The binder, a nanobody, covered a patch of a YolD-like family protein from Flavobacteriales, made up of strands, their adjoining loops and the edge of a helix. Every structure and binding change described here came from a computational model that scored predicted interfaces, and none was measured.

Target sequence: MQEVVKTKPQIIEKELIPQLKFPKELSHVQQEGLMEKLIEATKLGNIDHVKVAIVFEDSEGVKQVETTIWAAGLNYICLKGGMWLPIANIIKIETL

Starting nanobody: EVQLVESGGGLVQAGGSLRLSCVASGIISSLNFMAWYRQPPGNERDWVATIAGGRTYYADSVKGRFTVSRDNAKNTLYLQMNSLEPEDTATYYCWDADAGIWGQGTLVTVSS

Here is the predicted structure of the unmutated complex.
């Protein structure tokens, strides 16, 4: 059974994302309705420039970035500044 | 899988224009989540522009001069570059986020 995130994730700058390695299997439970929440956050980000906290897992553990989502595709989201984050590794998103 | 081939680079004088093409072949890309990057000589690869979810986004250094467009019938992403400056000299790469692949790049040299 995958673990639920219990502690505050390590907050990093989104510009570090290209340096990260992502495992193929998530070891934490993904938030229910994640895709719907990503789509809604994308709309709010483009219309009102709303930032969200995006909690995800890389090869080192659980991390968080705080930014605007520009687009949500099938496999990746695009963040403000042109960074791409794999949806398979996203644990949850939260409003700030 | 998708393969990306950039073309249209070359030598151009400052103030000139070029249009770069990125042709997707193999498994047909939707062209919905793509970006242009550039690598100036001796420097790291920098983000230039993104087309994603029906929207376009540009780095501040190229806003108003560069335009991204696509032609789905030709499986081609374009980068129209106007008012070119010597600082635009770089190898330009396209990126397809859904396929997770880069093209091989096309060199743009802008002479003063």
């Amino acid at each position: 059974m995958q673990e639920v995130v219990k502690t505050k994730p390590q907050i990093i700058e989104k510009e570090l994302i290209p340096q990260l390695k992502f495992p193929k299997e998530l070891s934490h439970v993904q938030q229910e309705g994640l895709m719907e929440k990503l789509i809604e956050a994308t709309k709010l980000g483009n219309i009102d420039h709303v930032k969200v906290a995006i909690v995800f897992e890389d090869s080192e553990g659980v991390k968080q970035v705080e930014t605007t989502i520009w687009a949500a595709g099938l496999n990746y989201i695009c963040l403000k500044g042109g960074m791409w984050l794999p949806i398979a590794n996203i644990i949850k998103i939260e409003t700030l | 899988e998708v393969q990306l081939v950039e073309s249209g680079g070359g030598l151009v004088q400052a103030g000139g224009s070029l249009r770069l093409s990125c042709v997707a072949s193999g498994i047909i890309s939707s062209l919905n989540f793509m970006a242009w990057y550039r690598q100036p000589p001796g420097n790291e690869r920098d983000w230039v522009a993104t087309i994603a979810g029906g929207r376009t986004y540009y780095a501040d250094s190229v806003k108003g001069r560069f335009t991204v467009s696509r032609d789905n019938a030709k499986n081609t992403l374009y980068l129209q570059m106007n008012s070119l400056e010597p600082e635009d000299t770089a190898t330009y790469y396209c990126w397809d986020a859904d396929a997770g692949i880069w093209g091989q790049g096309t060199l743009v040299t802008v002479s003063s």

Residues are numbered sequentially along each chain, not by an antibody scheme. At the start, the binder's F33, T50, W95 and A97 surrounded the target's W84. Binder R55 and Y57 met target N46, while framework residues Y37 and W47 reached target G82. Each variant was built from and compared with the parent sequence, the best design up to that point.

## Variant 1

R55->H in CDR2 with D98->Y in CDR3 gave a poorer predicted binder. R55 had rested against target N46, and D98 had grazed target L74 and N75. The variant could not be placed reliably, so its contacts offered no explanation, and neither mutation could be blamed alone.

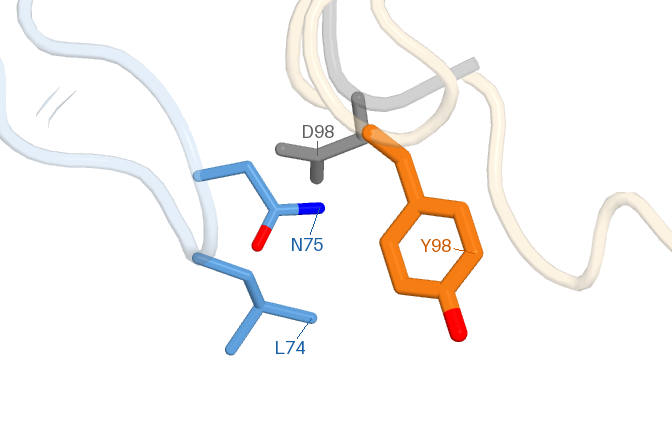
D98->Y near target L74 and N75, with the old side chain gray, the new one orange and target residues blue, as in all close-ups. These views use one predicted model apiece and draw its polar contacts as dashes; the text goes by what most predictions agree on, which may be fewer bonds.

## Variant 2

F33->S in CDR1 and Y57->G in CDR2 produced a large predicted gain, and both entered the parent sequence. F33 had covered target A71, A72, G73 and W84; serine kept only W84. Glycine gave up Y57's hydrogen bonds to target N46 and the W70 backbone, and only skimmed W70, G81 and G82.

The binder also shifted. Its E44 formed a salt bridge with target K21, its W47 traded target W70 and G81 for P18 and M83, and its Y37 lost a hydrogen bond to the G82 backbone. Removing two aromatic rings may have allowed a better overall fit.

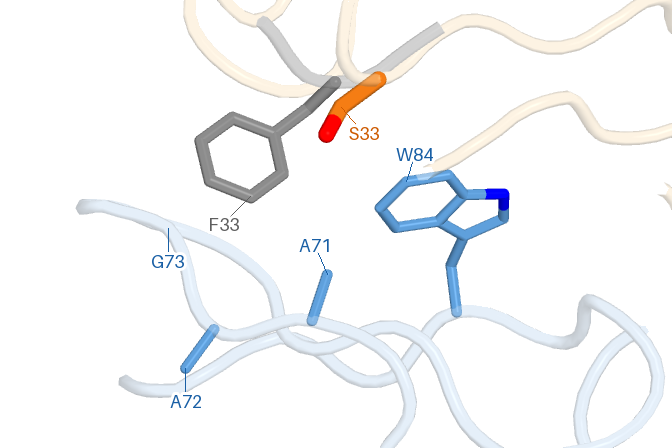
F33->S beside target A71, A72, G73 and W84.

## Variant 3

With S33->G and T56->N, the score was essentially unchanged, and the parent sequence stayed. Glycine loosened the contact with target W84, while binder N32 picked up target G73, perhaps in compensation. Position 56 in CDR2 only brushed target W70 with either side chain.

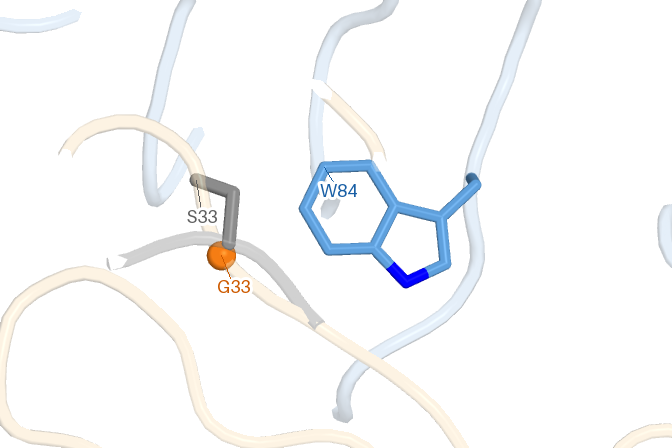
S33->G next to target W84.

## Variant 4

The CDR3 pair A99->Y and G100->D was superior by the score and was carried forward. Position 99 had no lasting contact before or after, but aspartate at 100 reached target Y76, which glycine had not. That contact was the likelier cause, although an indirect effect of Y99 on the loop remained possible.

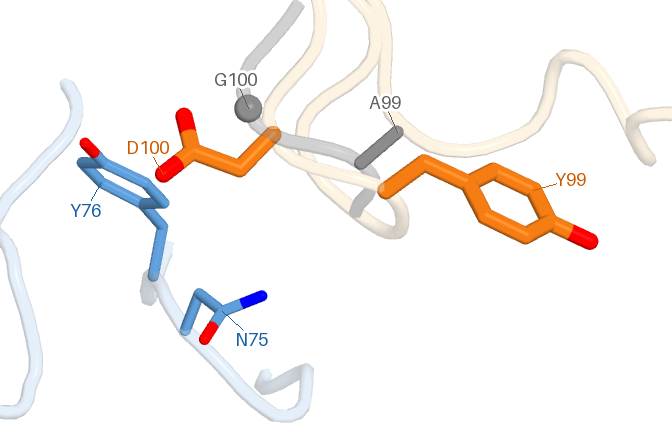
G100->D and A99->Y with target N75 and Y76.

## Variant 5

A predicted loss followed R55->V and A97->S. Valine still lay against target W70 but could not replace the hydrogen bond that arginine made to N46 in the parent sequence. In CDR3, S97 kept target W84 and added Y76, so the missing hydrogen bond looked the more probable cost.

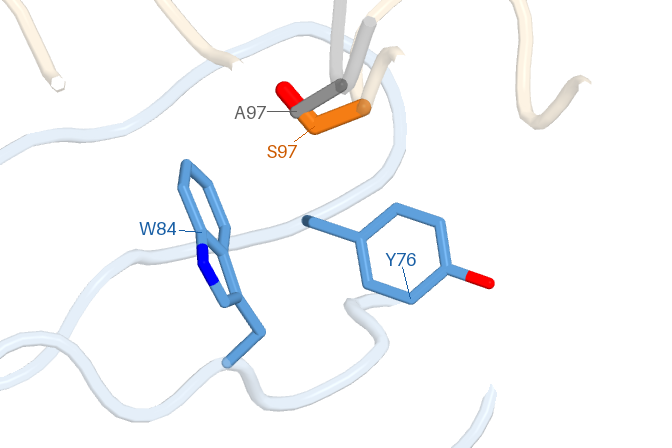
A97->S beside target Y76 and W84.

## Variant 6

A35->P in CDR1 with T50->S in CDR2 was far inferior by the score. Serine preserved threonine's hydrogen bonds to target W84 and the G82 backbone but, lacking the methyl group, no longer packed against W84. Binder A52 lost W84 too. Proline touched that ring more than alanine had, yet may have distorted the binder's strand by removing a backbone hydrogen-bond donor.

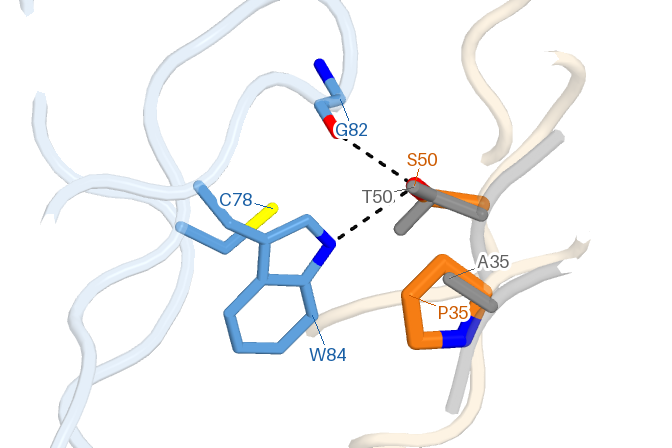
T50->S and A35->P with target C78, G82 and W84.

## Variant 7

The CDR1 mutations S33->W and M34->N made a much poorer predicted binder. S33 had sat against target W84, with M34 at its fringe, and no dependable complex emerged for the variant. Tryptophan may have been too bulky here, or asparagine may have disturbed a position that usually faces the nanobody's core.

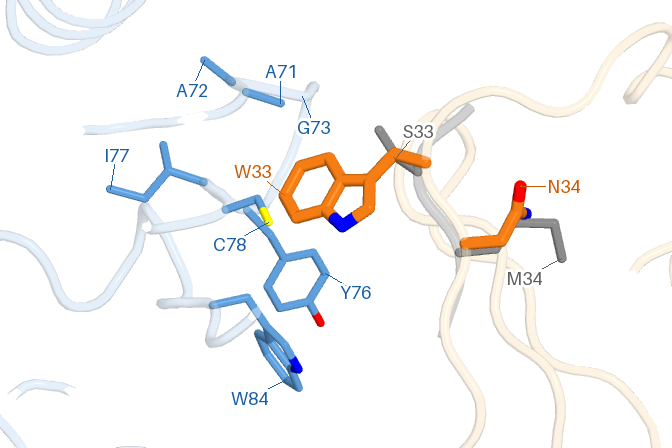
S33->W and M34->N near target A71, A72, G73, Y76, I77, C78 and W84.

## Variant 8

A52->D in CDR2 and A97->T brought neither a predicted gain nor a loss, and were not kept. Aspartate left target C78 and W84 for W70. Threonine retained W84, added G73 and made a backbone-to-backbone hydrogen bond with target L74.

Elsewhere, binder A35 met target W84, binder W47 hydrogen-bonded to the G82 backbone, and binder D100 exchanged packing on Y76 for a hydrogen bond to N75. These trades apparently balanced out.

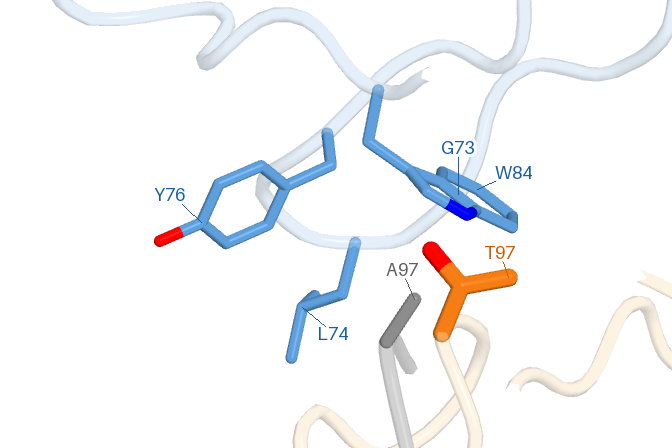
A97->T with target G73, L74, Y76 and W84.

## Variant 9

R55->S with D98->N was inferior by the score. Like valine, serine kept target W70 but lost the hydrogen bond to N46, presumably being too short. Position 98 had little contact with the target either way. The repeated pattern suggested that arginine's long, polar reach mattered.

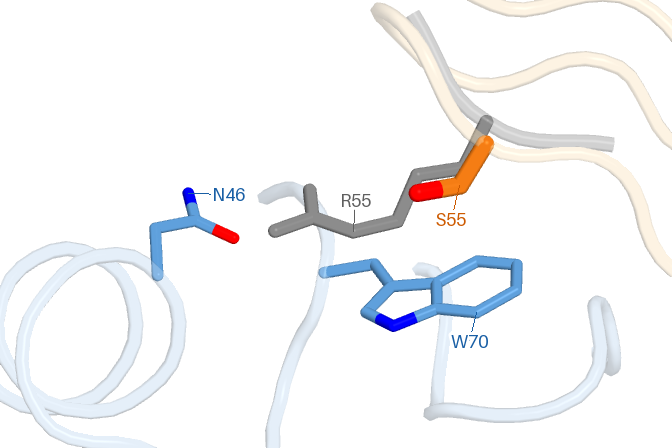
R55->S beside target N46 and W70.

## Variant 10

Combining A52->I and G57->Q in CDR2 caused a large predicted loss. Isoleucine added target W70 and A71 to alanine's C78 and W84, and glutamine pressed on W70, G81 and G82, which glycine had only skimmed. Binder A97 and D100 gained hydrogen bonds to target L74 and N75, but binder S33 came off W84. The extra contacts may have reflected crowding rather than a better fit.

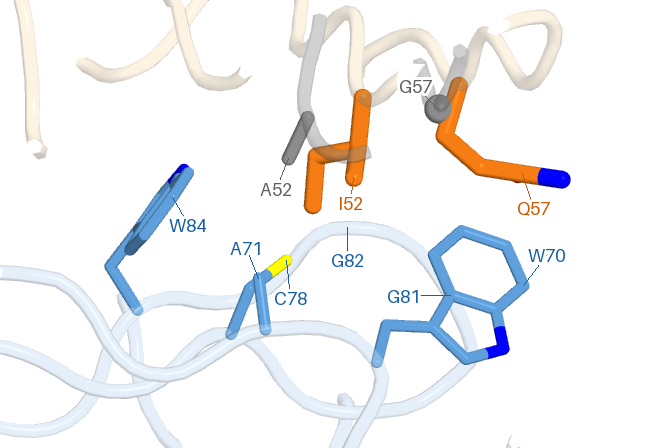
A52->I and G57->Q among target W70, A71, C78, G81, G82 and W84.

## Variant 11

A97->G and D100->K yielded a far poorer predicted binder. Without its methyl group, position 97 hardly reached target W84, and binder A52 also lost that ring. Lysine reversed the charge at 100 and lay against target N75 instead of Y76. Looser packing, a more flexible CDR3 or the new charge could each have contributed.

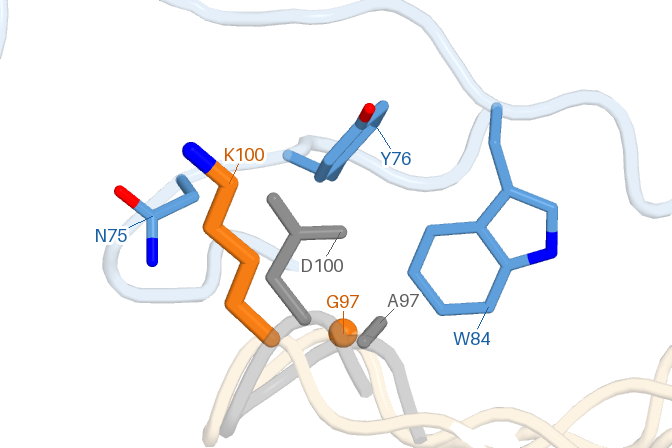
A97->G and D100->K with target N75, Y76 and W84.

## Variant 12

The score for G57->L with Y58->R was far inferior. Both CDR2 positions had lain at the edge of target G81, with G57 also near W70 and G82. The variant's placement was too uncertain to interpret, though leucine, like glutamine, may have needed more room than was available.

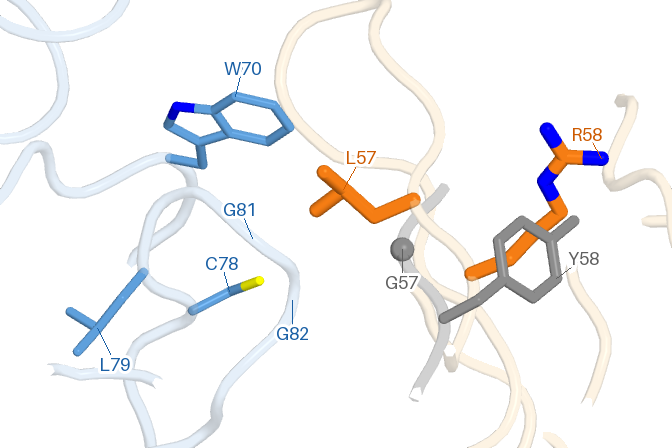
G57->L and Y58->R near target W70, C78, L79, G81 and G82.

## Variant 13

W95->V and D100->S, both in CDR3, led to a large predicted loss. Tryptophan had spanned target Y76 and W84, whereas valine reached only W84. Serine left Y76 as well, hydrogen-bonding to N75 instead. Binder A35 gained W84, but binder A52 lost both C78 and W84. Uncovering Y76 from two sides was a plausible cause.

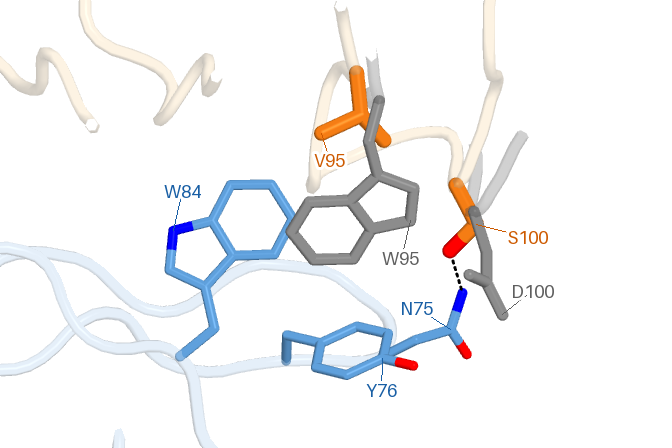
D100->S and W95->V with target N75, Y76 and W84.

## Variant 14

A52->P with G57->I was a much poorer predicted binder, and the model found no convincing complex. Alanine had fitted against target C78 and W84, with glycine close to W70, G81 and G82. Proline's rigid backbone and isoleucine's branched side chain could both have upset the fit of CDR2.

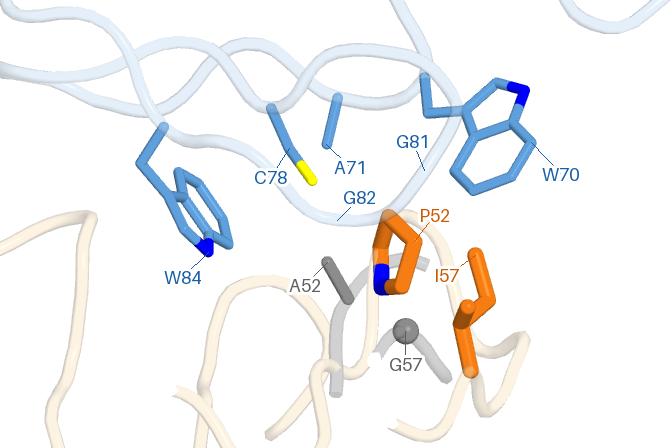
A52->P and G57->I near target W70, A71, C78, G81, G82 and W84.

## Variant 15

Pairing G57->L with A97->I gave a large predicted loss, again without a trustworthy pose. A97 had rested on target W84, where serine and threonine had also kept contact. Isoleucine might have been too big there, but the recurrence of L57 made that mutation the stronger suspect.

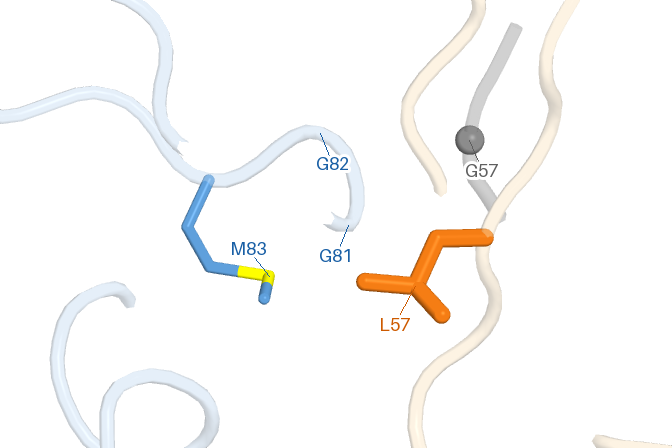
G57->L beside target G81, G82 and M83.

## Variant 16

G57->L together with W95->V was far inferior by the score. No reliable contacts could be assigned. The pair added bulk near target G81 and G82 and removed the ring that had bridged Y76 and W84. Each mutation had already appeared in a large predicted loss, so their shares could not be separated.

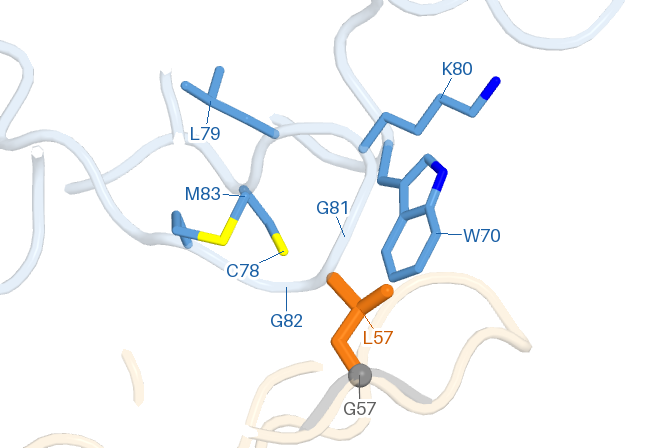
G57->L, with the variant laid onto the earlier design's pose, near target W70, C78, L79, K80, G81, G82 and M83.

## Variant 17

G57->A and D100->G resulted in a large predicted loss. Even alanine's methyl group pressed on target W70 and G81, while glycine at 100 lost nearly all contact with Y76. Undoing D100 probably explained part of the drop. Position 57 may also have needed glycine's small size or its backbone freedom.

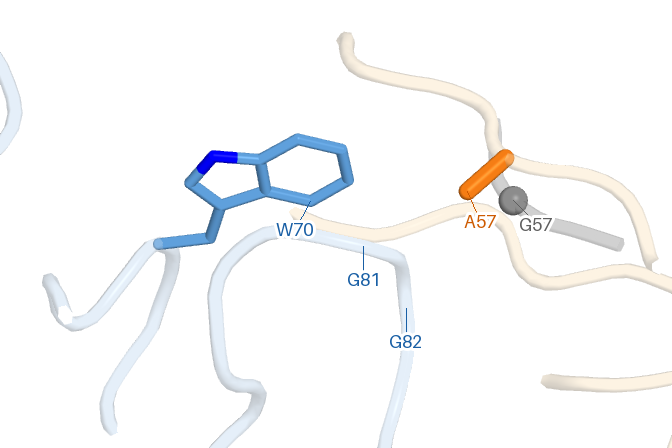
G57->A beside target W70, G81 and G82.

## Variant 18

S33->Q with D98->Y made a better predicted binder and became the parent sequence. Glutamine kept target W84 and extended to A71. Where aspartate had grazed target G73 and N75, tyrosine packed against G73 and L74, and a hydrogen bond involving backbone linked it to N75. Both mutations plausibly helped. D98->Y had also been part of variant 1's predicted loss, but alongside R55->H and before the binder shifted.

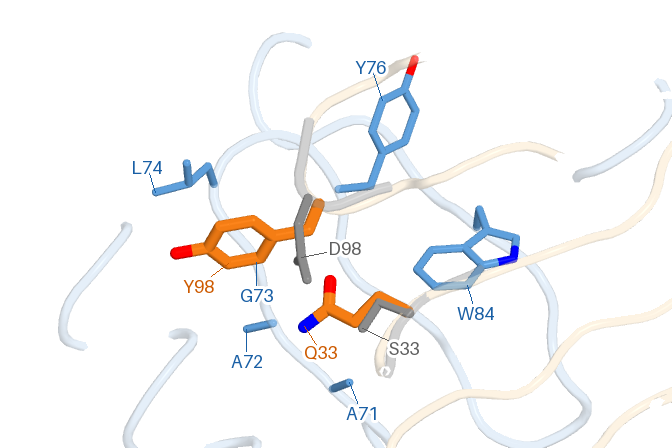
S33->Q and D98->Y with target A71, A72, G73, L74, Y76 and W84.

## The final design

Variant 18 was the best overall, far superior to the start by the score, with a confidently predicted interface. It carried F33->Q, Y57->G, D98->Y, A99->Y and G100->D.

Final sequence: EVQLVESGGGLVQAGGSLRLSCVASGIISSLNQMAWYRQPPGNERDWVATIAGGRTGYADSVKGRFTVSRDNAKNTLYLQMNSLEPEDTATYYCWDAYYDIWGQGTLVTVSS

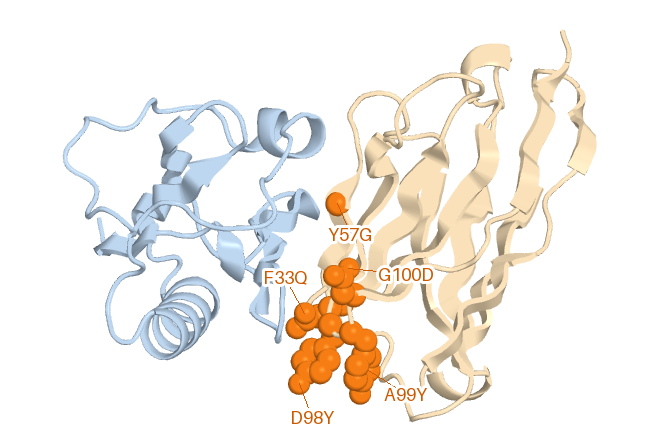
The whole final complex, with the target pale blue, the binder pale orange and the side chains that differ from the start as orange spheres.

## What the predictions favored

Target W84 was the center of the interface, enclosed by binder Q33, T50, A52, W95 and A97. The predictions favored a small or slender side chain at 33, threonine's hydroxyl and methyl at 50, and compact residues at 52 and 97, although D52 with T97 was tolerated. A large aromatic at 95 joined D100 in covering target Y76.

Around that center, the favored design had a long hydrogen-bond donor, R55, for target N46, and an aromatic, Y98, over the G73 to N75 loop. In the framework, E44 paired with target K21, and W47 covered target P18, G82 and M83.

The clearest thing to avoid was a side chain at binder position 57, facing target W70, G81 and G82: every variant that replaced this glycine suffered a large predicted loss. The predictions also disfavored shortening R55, shrinking W95, replacing D100, putting tryptophan at 33 and putting proline at 35 or 52. Because all mutations came in pairs, these preferences remain inferences, firmest where they recurred with different partners.